The binder covers a stretch of the RelE protein made of exposed strands, a neighbouring loop rich in glycine and leucine, and the ends of nearby helices. Nonpolar patches on this surface lie between polar and charged side chains. The binder is a nanobody with three binding loops, CDR1, CDR2 and CDR3.

Target sequence: MAWTIDYTDTAKTQLRKLDKQSAKRILDFMDERVSSRDDPRTTGKALTGPLGGLWRYRVGDFRVICDIQDGALRILVVQLGNRREAYR

Starting binder: QVQLQESGGGLVQPGGSLRLSCAASGFTIRDTGMSWVRQAPGEGREWVSGILPIRGNTDYADSVKGRFTIARDNVKNTLYLLMDSLKSDDTAVYYCAKINLLKGNFGIDAAESWGQGTQVTVSS

In silico complex, binder last:
Amino acid sequence: MAWTIDYTDTAKTQLRKLDKQSAKRILDFMDERVSSRDDPRTTGKALTGPLGGLWRYRVGDFRVICDIQDGALRILVVQLGNRREAYR
Amino acid sequence: QVQLQESGGGLVQPGGSLRLSCAASGFTIRDTGMSWVRQAPGEGREWVSGILPIRGNTDYADSVKGRFTIARDNVKNTLYLLMDSLKSDDTAVYYCAKINLLKGNFGIDAAESWGQGTQVTVSS
């Protein structure tokens, strides 16, 4: 079975606020995760703290927070944004 | 705009129960991490419980494990903390917090928005 990628309404809204080049770069990156790799966790890092279990990818200046659902073979993008906004 | 409003606190006897509520607006509670944090008089903030976005896996501080339950109503966009077997050590102002997942962690340091808090007082 192949992996699928989905985006939450929050993530879609965040994507629409980006310039077209940045949005395309993120979309292409995520599509590569589902088409070119058997294990989506070969890149990126787990979130730390009391509730680990989300995954983070870095795409240029952006961070993409995902819920990787192994049972459903689904990568759900939960939030994304510019790395500098993470320190605001 | 993000707003969080806690309610449901009060005065209760040891062994009693309370349910705290946190009404959220300006964002979808299901899409982000949420936590309950408390602050006792003269103390720093203590993380109490948290819930992951989407699937809703939960975790608890050891001091409340087995007594407190975090829950989320995605339809009402509201977070809850069900507190049982309350002890005097649970006396604090309780805050709900929206976690900025872009910071790469899920602890207190990643909290980006807080409510005004609700006072829980446990005394005989």
């Amino acid at each position: 079975m192949a992996w699928t990628i989905d985006y939450t309404d929050t993530a879609k809204t965040q994507l629409r606020k980006l310039d077209k080049q940045s949005a395309k770069r993120i979309l292409d990156f995520m599509d590569e995760r589902v088409s070119s790799r058997d294990d989506p966790r070969t890149t990126g890092k787990a979130l730390t703290g009391p509730l680990g279990g989300l995954w983070r990818y870095r795409v240029g200046d952006f961070r993409v927070i995902c819920d990787i659902q192994d049972g459903a073979l689904r990568i759900l993008v939960v939030q994304l944004g510019n790395r500098r906004e993470a320190y605001r | 705009q993000v707003q969080l409003q806690e309610s449901g606190g009060g005065l209760v006897q040891p062994g009693g129960s309370l349910r705290l509520s946190c009404a959220a607006s300006g964002f979808t509670i299901r899409d982000t991490g949420m936590s309950w944090v408390r602050q006792a008089p003269g103390e720093g903030r203590e993380w109490v419980s948290g819930i992951l976005p989407i699937r809703g896996n939960t975790d608890y501080a050891d001091s409340v494990k087995g007594r407190f339950t975090i829950a989320r109503d995605n339809v009402k966009n509201t977070l809850y903390l069900l507190m049982d077997s309350l002890k005097s050590d649970d006396t604090a102002v309780y805050y709900c917090a929206k976690i900025n997942l872009l910071k790469g962690n899920f602890g207190i340091d990643a909290a980006e928005s807080w409510g005004q808090g609700t006072q829980v007082t446990v005394s005989s």

All structures and outcomes here are computed predictions, and none comes from an experiment. Residues are numbered sequentially along each chain, not by an antibody scheme. Each step is compared with the parent, the best design up to that point.

## Step 1: Asn57 to Val

True or false: swapping Asn57 to Val in CDR2 boosts predicted affinity? False; it stays about level, and the parent is kept. Asn57 only grazes the target's Leu51, and valine finds no steady partner, so there seems to be little at stake.

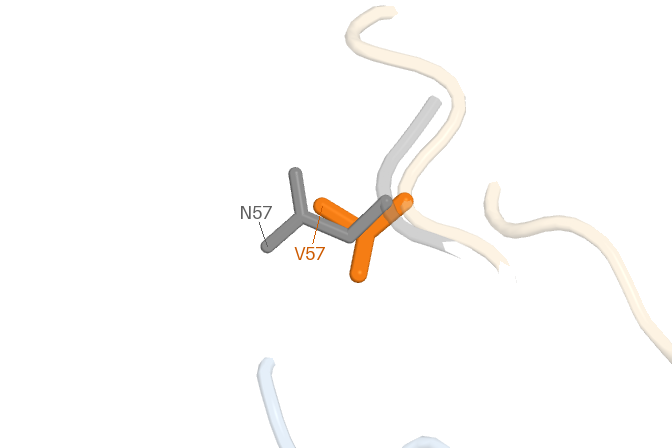
Asn57 to Val, with no target residue near enough to draw; close-ups show the old side chain in gray, the new in orange and target residues in blue. Only one of the repeated predictions is pictured each time, with dashes for its possible hydrogen bonds; the text follows the consensus of the predictions, so the two can differ.

## Step 2: Asn57 to Arg

Does Asn57 to Arg bring stronger predicted binding? No, it roughly matches the parent, which stays. Arginine reaches the target's Gly52 and hydrogen-bonds to its backbone, but other contacts with that loop are reshuffled, with no net benefit.

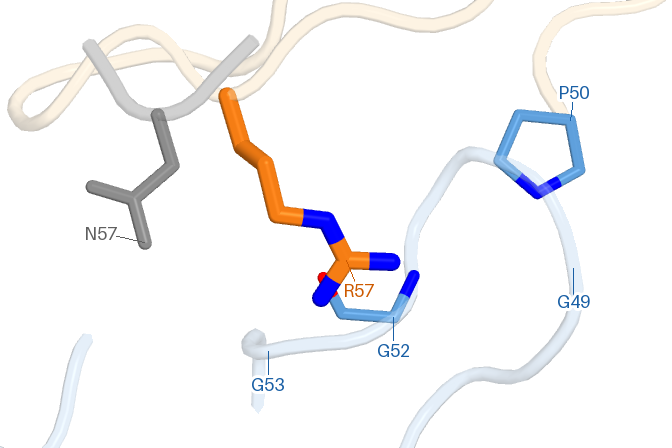
Asn57 to Arg beside target Gly49, Pro50, Gly52 and Gly53.

## Step 3: Leu102 to Val

Does Leu102 to Val in CDR3 tighten or loosen the modelled complex? Neither, so leucine stays. The shorter valine loses the target's Ile65 and Ala86 but still meets Arg63, Leu80 and Gly81, and its backbone still bonds to Arg63. Those contacts may be enough.

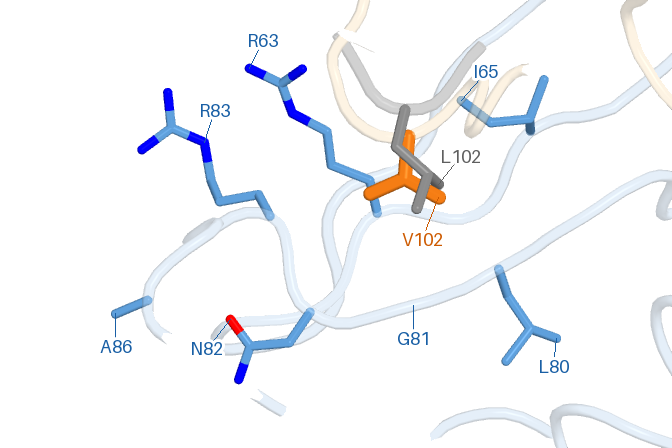
Leu102 to Val among target Arg63, Ile65, Leu80, Gly81 and Ala86.

## Step 4: Positions 101, 102 and 106

Could Leu101 to Tyr, Leu102 to Tyr and Phe106 to Val, all in CDR3, strengthen the binder's grip? No, predicted binding weakens, and the swaps are dropped. Tyr101 loses the target's Gln79, while Tyr102 shifts toward it and away from Ile65 and Ala86. CDR3 loses its backbone bonds to target Thr48, and CDR1 also loses hydrogen bonds. The bulky rings may displace the loops, but no single swap can be blamed.

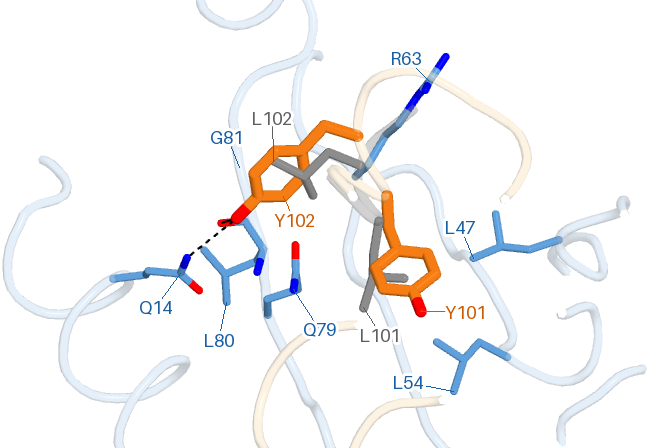
Leu101 to Tyr and Leu102 to Tyr near target Leu47, Leu54, Arg63 and Gln79.

## Step 5: Phe106 to Trp

Does Phe106 to Trp reduce predicted affinity? No, it leaves it much as it is, and the parent stands. The larger ring keeps the target's Leu51 and spreads over Thr48 and Gly49, perhaps offsetting the loss of a backbone hydrogen bond to Thr48.

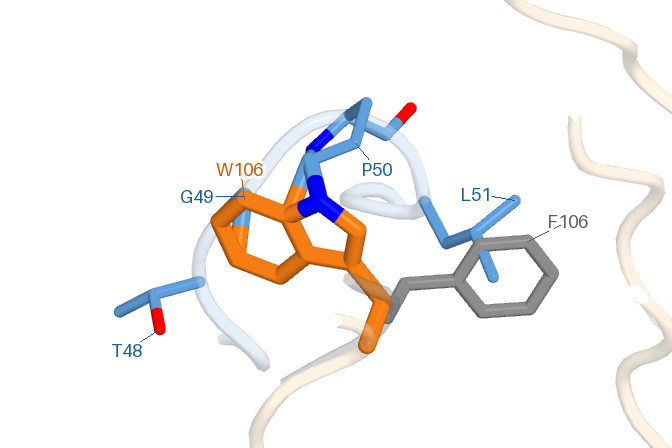
Phe106 to Trp along target Thr48, Gly49, Pro50 and Leu51.

## Step 6: Positions 31 and 102

True or false: Asp31 to Tyr in CDR1, with Leu102 to Met, raises predicted affinity? False; it falls sharply, and both are discarded. In the parent, Asp31 hydrogen-bonds to the target's Thr10, and Leu102 rests against the strands. The variant cannot be placed reliably, so its contacts and each swap's share of the damage are unknown.

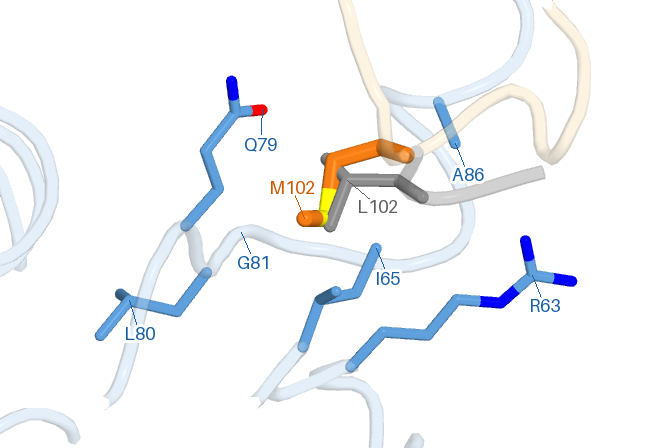
Leu102 to Met with target Arg63, Ile65, Leu80 and Ala86.

## Step 7: Positions 31, 54 and 59

Do Asp31 to Arg, Ile54 to Met and Asp59 to Ser give stronger binding than the parent? No, predicted binding is far weaker, and none is kept. The swaps reverse a charge beside the target's Thr10 and alter CDR2 residues that touch its Leu76 and Leu51. Losing the acid at 31, as in step 6, is a plausible cause, but there is no dependable structure to check.

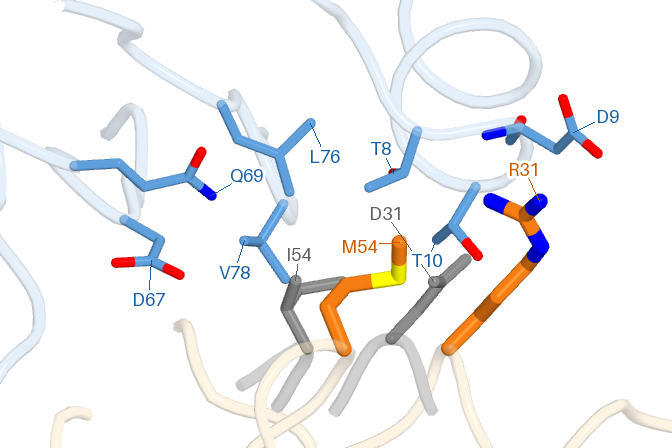
Asp31 to Arg and Ile54 to Met near target Thr8, Thr10, Asp67 and Leu76.

## Step 8: Positions 31 and 104

Do Asp31 to Glu and Gly104 to Tyr tighten or loosen the modelled complex? They tighten it, giving a new parent. Glutamate keeps the bonds to the target's Thr10 and adds one to the backbone of Asp9, despite their like charges. In CDR3, Tyr104 gives up glycine's backbone bond to target Thr48 and lays its ring against Leu47, Arg56 and Ile65. Either swap, or both, could account for the gain.

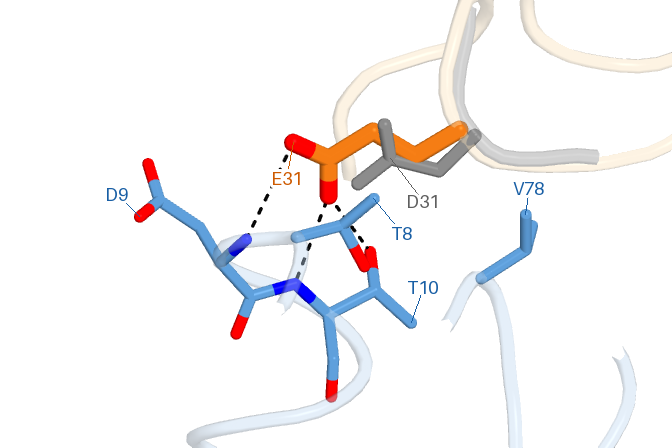
Asp31 to Glu beside target Thr8, Asp9, Thr10 and Val78.

## Step 9: Ile54 to Leu

Could Ile54 to Leu improve binding? No, it is predicted to reduce it, so isoleucine stays. Leucine still touches the target's Leu76 and now meets Asp67, but the binder's Arg55 stops resting against Asp67 and loses its bond to the backbone of target Ile68. The different branching may disturb this neighbour.

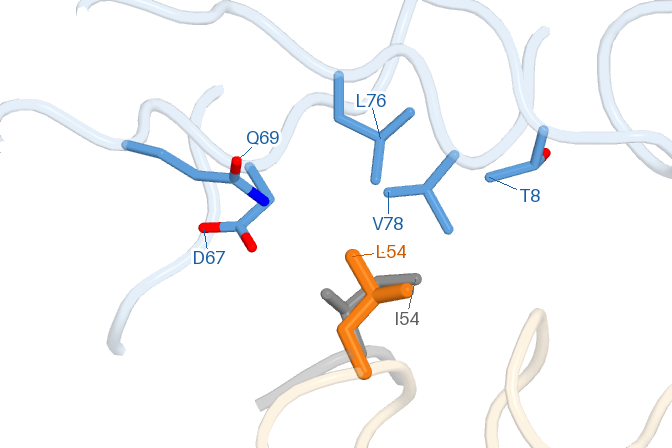
Ile54 to Leu among target Asp67, Gln69, Leu76 and Val78.

## Step 10: Phe106 to Leu

Does Phe106 to Leu lower predicted affinity? No, it raises it, and the swap is carried forward. Both side chains lie against the target's Pro50 and Leu51, so the contacts do not explain the gain. This nonpolar patch evidently needs no aromatic partner.

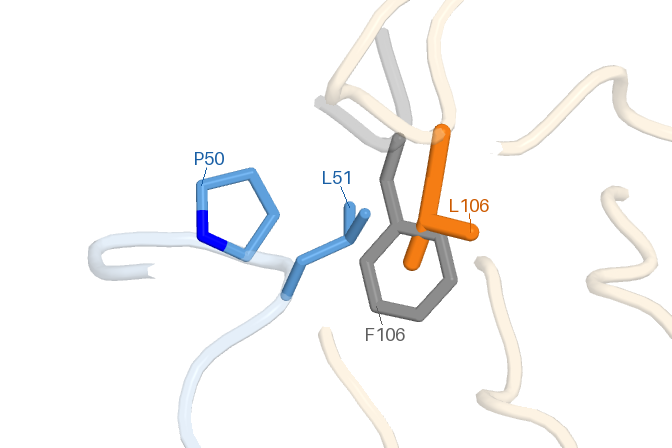
Phe106 to Leu next to target Pro50 and Leu51.

## Step 11: Positions 31 and 101

True or false: Glu31 to Val with Leu101 to Val boosts predicted affinity? False; it drops steeply, and the parent stands. No reliable binding arrangement emerges. Valine cannot make glutamate's side-chain hydrogen bonds around the target's Thr10, and shortening Leu101 may cost contact with target Leu51 and Gln79. The two effects cannot be separated.

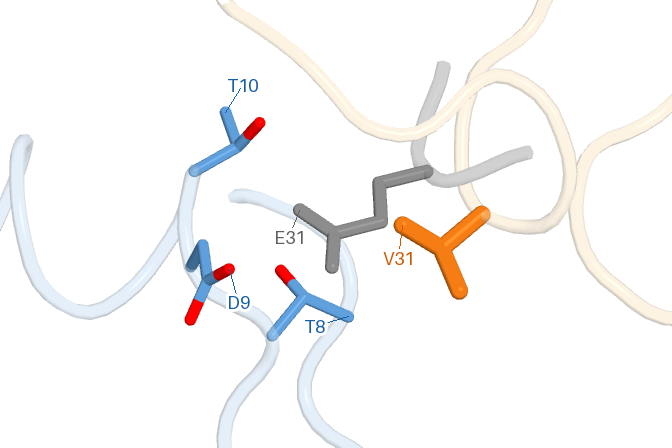
Glu31 to Val beside target Thr8, Asp9 and Thr10.

## Step 12: Tyr104 to Ile

Does Tyr104 to Ile produce stronger predicted binding? No, binding weakens, and tyrosine is retained. Its ring lies against the target's Leu47, Arg56, Ile65 and Ala86, whereas isoleucine only skims that area. A nonpolar side chain apparently needs enough reach to be useful here.

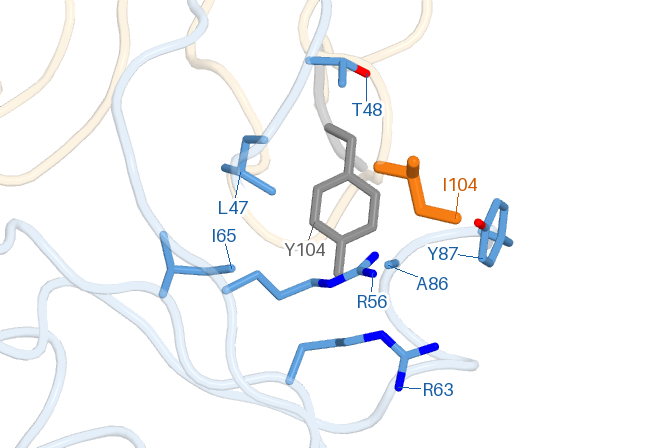
Tyr104 to Ile among target Leu47, Arg56, Ile65 and Tyr87.

## Step 13: Tyr104 to Trp

Does Tyr104 to Trp tighten or loosen the computed complex? It loosens it greatly, and tyrosine stays again. Tryptophan keeps the target's Leu47, Arg56 and Ile65, loses Ala86, and adds Leu51 and Arg63. These contacts alone do not explain so large a drop, though the double ring may be too bulky to sit comfortably.

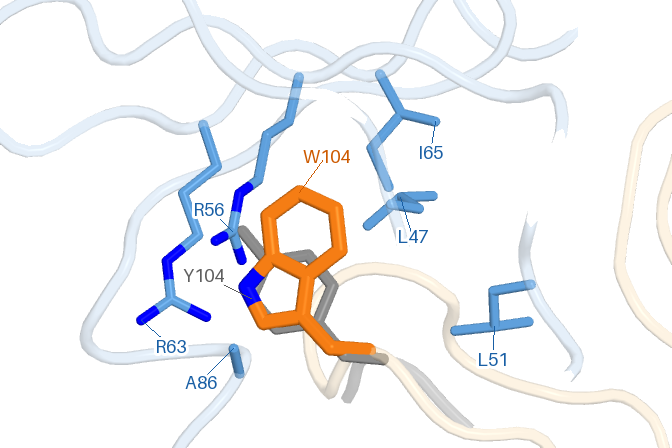
Tyr104 to Trp among target Leu47, Leu51, Arg56, Arg63 and Ile65.

## Step 14: Positions 31, 52 and 112

Could Glu31 to Asp, Leu52 to Ser and Glu112 to Asp strengthen binding? Yes, predicted binding improves, and all three enter the parent. In CDR2, Ser52 only brushes the target's Pro50 and Leu51, where leucine sits firmly, but the binder's Asn57 now bonds to the backbone of target Gly52, and Ile54 reaches target Val78. Asp31 loses target Asp9 while its backbone bonds to Gln79. Position 112 in CDR3 has no steady contact either way. This step alone cannot assign the credit.

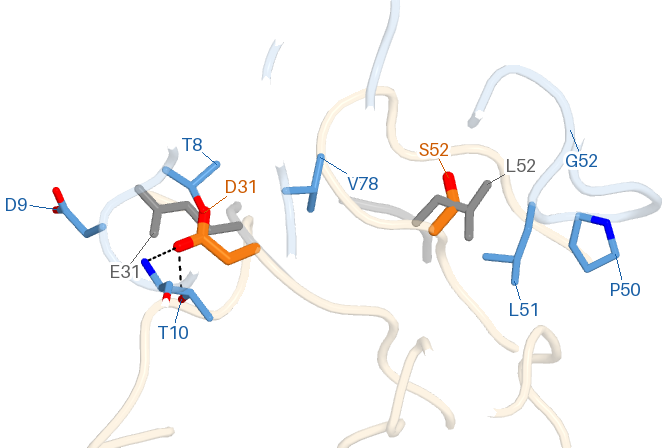
Glu31 to Asp and Leu52 to Ser near target Thr8, Thr10, Pro50 and Leu51.

## Step 15: Positions 53, 55 and 103

Do Pro53 to Ile, Arg55 to Tyr and Lys103 to Ala reduce predicted affinity? Yes, severely, and they are dropped. In the parent, Pro53 rests on the target's Leu54 and Val78, Arg55 forms a salt bridge with its Asp67, and Lys103 holds its Ala86. Tyrosine cannot replace the charge pairing, but with three swaps and no trustworthy structure, the cause remains open.

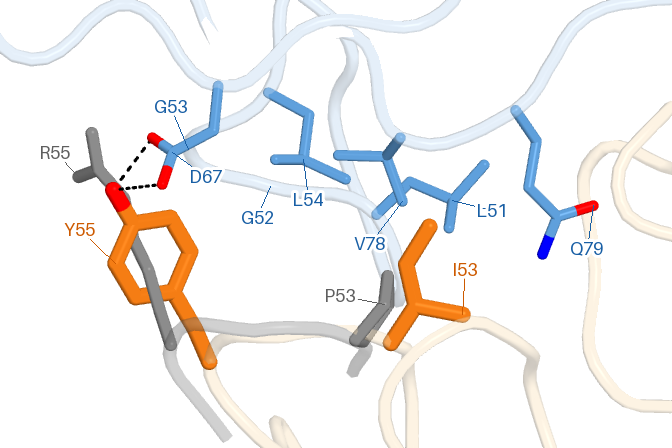
Pro53 to Ile and Arg55 to Tyr near target Gly53, Leu54, Asp67 and Val78.

## Step 16: Ser52 to Leu

True or false: returning Ser52 to Leu raises predicted affinity? False; it falls a long way, so serine stays. Leucine touches the target's Leu51, but the binder's Asn57 loses its bond to target Gly52, and Tyr104 loses target Ile65. This isolates one swap from step 14 and suggests that a small residue lets CDR2 settle against the target's loop.

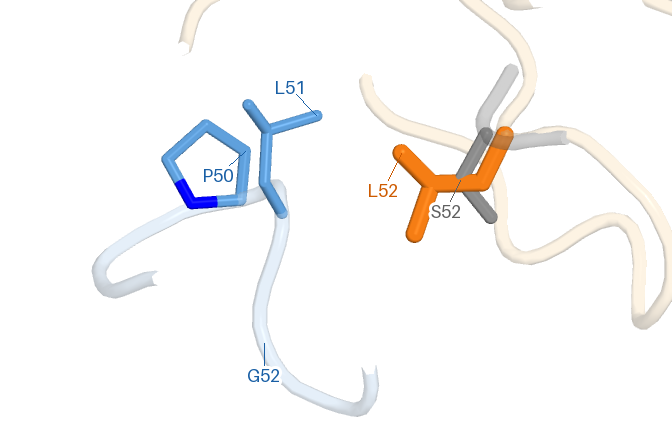
Ser52 to Leu beside target Pro50, Leu51 and Gly52.

## Step 17: Asp31 to Glu

Does Asp31 to Glu alone bring stronger binding than the parent? Yes, predicted binding strengthens, and the swap is kept. Both acids make the same hydrogen bonds with the target's Thr10 and Gln79, and glutamate comes closer to the like-charged Asp9. The contacts offer no clear reason, though extra length may improve the bonding geometry.

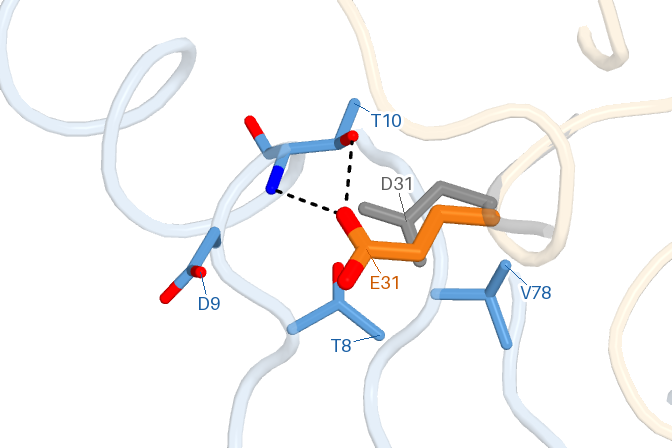
Asp31 to Glu with target Thr8, Asp9, Thr10 and Val78.

## Step 18: Positions 32, 54 and 104

Do Thr32 to Ser, Ile54 to Leu and Tyr104 to Arg tighten or loosen the modelled complex? They loosen it greatly, and none is kept. Ser32 in CDR1 lacks threonine's hydrogen bond to the target's Gln79, and leucine at 54 repeats the unfavorable swap of step 9. Arg104 gains backbone bonds to target Thr48 but leaves Leu47 and Ile65 and brings positive charge near Lys45 and Arg56. All three may contribute.

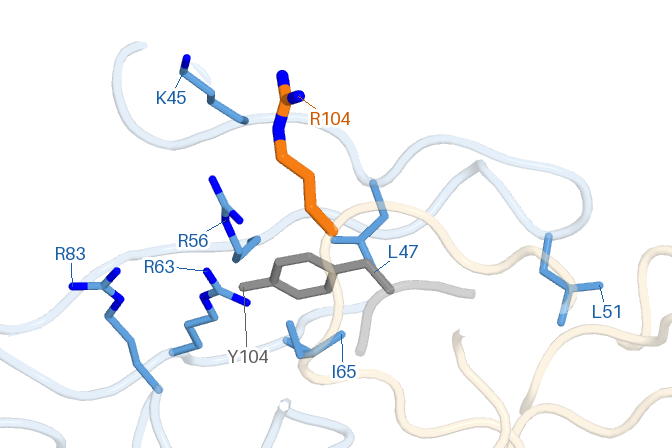
Tyr104 to Arg among target Lys45, Leu47, Arg56 and Ile65.

## The best design

The design from step 17 is the best overall, with far better predicted binding than the start. It carries Asp31 to Glu, Leu52 to Ser, Gly104 to Tyr, Phe106 to Leu and Glu112 to Asp, the last never tested alone.

Final binder: QVQLQESGGGLVQPGGSLRLSCAASGFTIRETGMSWVRQAPGEGREWVSGISPIRGNTDYADSVKGRFTIARDNVKNTLYLLMDSLKSDDTAVYYCAKINLLKYNLGIDAADSWGQGTQVTVSS

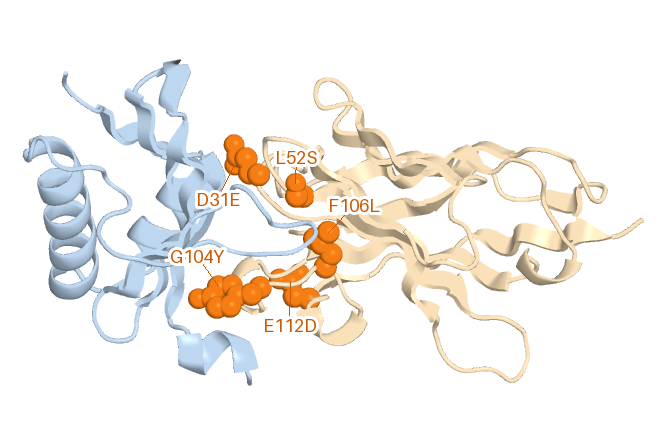
The final complex, with the target in pale blue, the binder in pale orange and side chains that differ from the start as orange spheres.

## What RelE wants from a binder

In CDR1, the predictions favor an acid at 31, preferably glutamate, bonding to the target's Thr10, with Thr32 bonding to its Gln79. In CDR2, they favor a small serine at 52 and isoleucine at 54 over target Leu76 and Val78. The best design also keeps Pro53 on that nonpolar patch, Arg55 paired with target Asp67, and Asn57 bonded to the target's loop.

In CDR3, they favor tyrosine at 104 against target Leu47, Arg56 and Ile65, and leucine at 106 against target Pro50 and Leu51. The binder's Leu101, Leu102 and Lys103 cover the target's final strand and helix, with valine tolerated at 102.

The predictions argue against leucine at 52 or 54 and against isoleucine or tryptophan at 104. Removing the acid at 31, removing the Arg55 salt bridge and putting a positive charge at 104 also look risky, although that evidence comes only from combined swaps.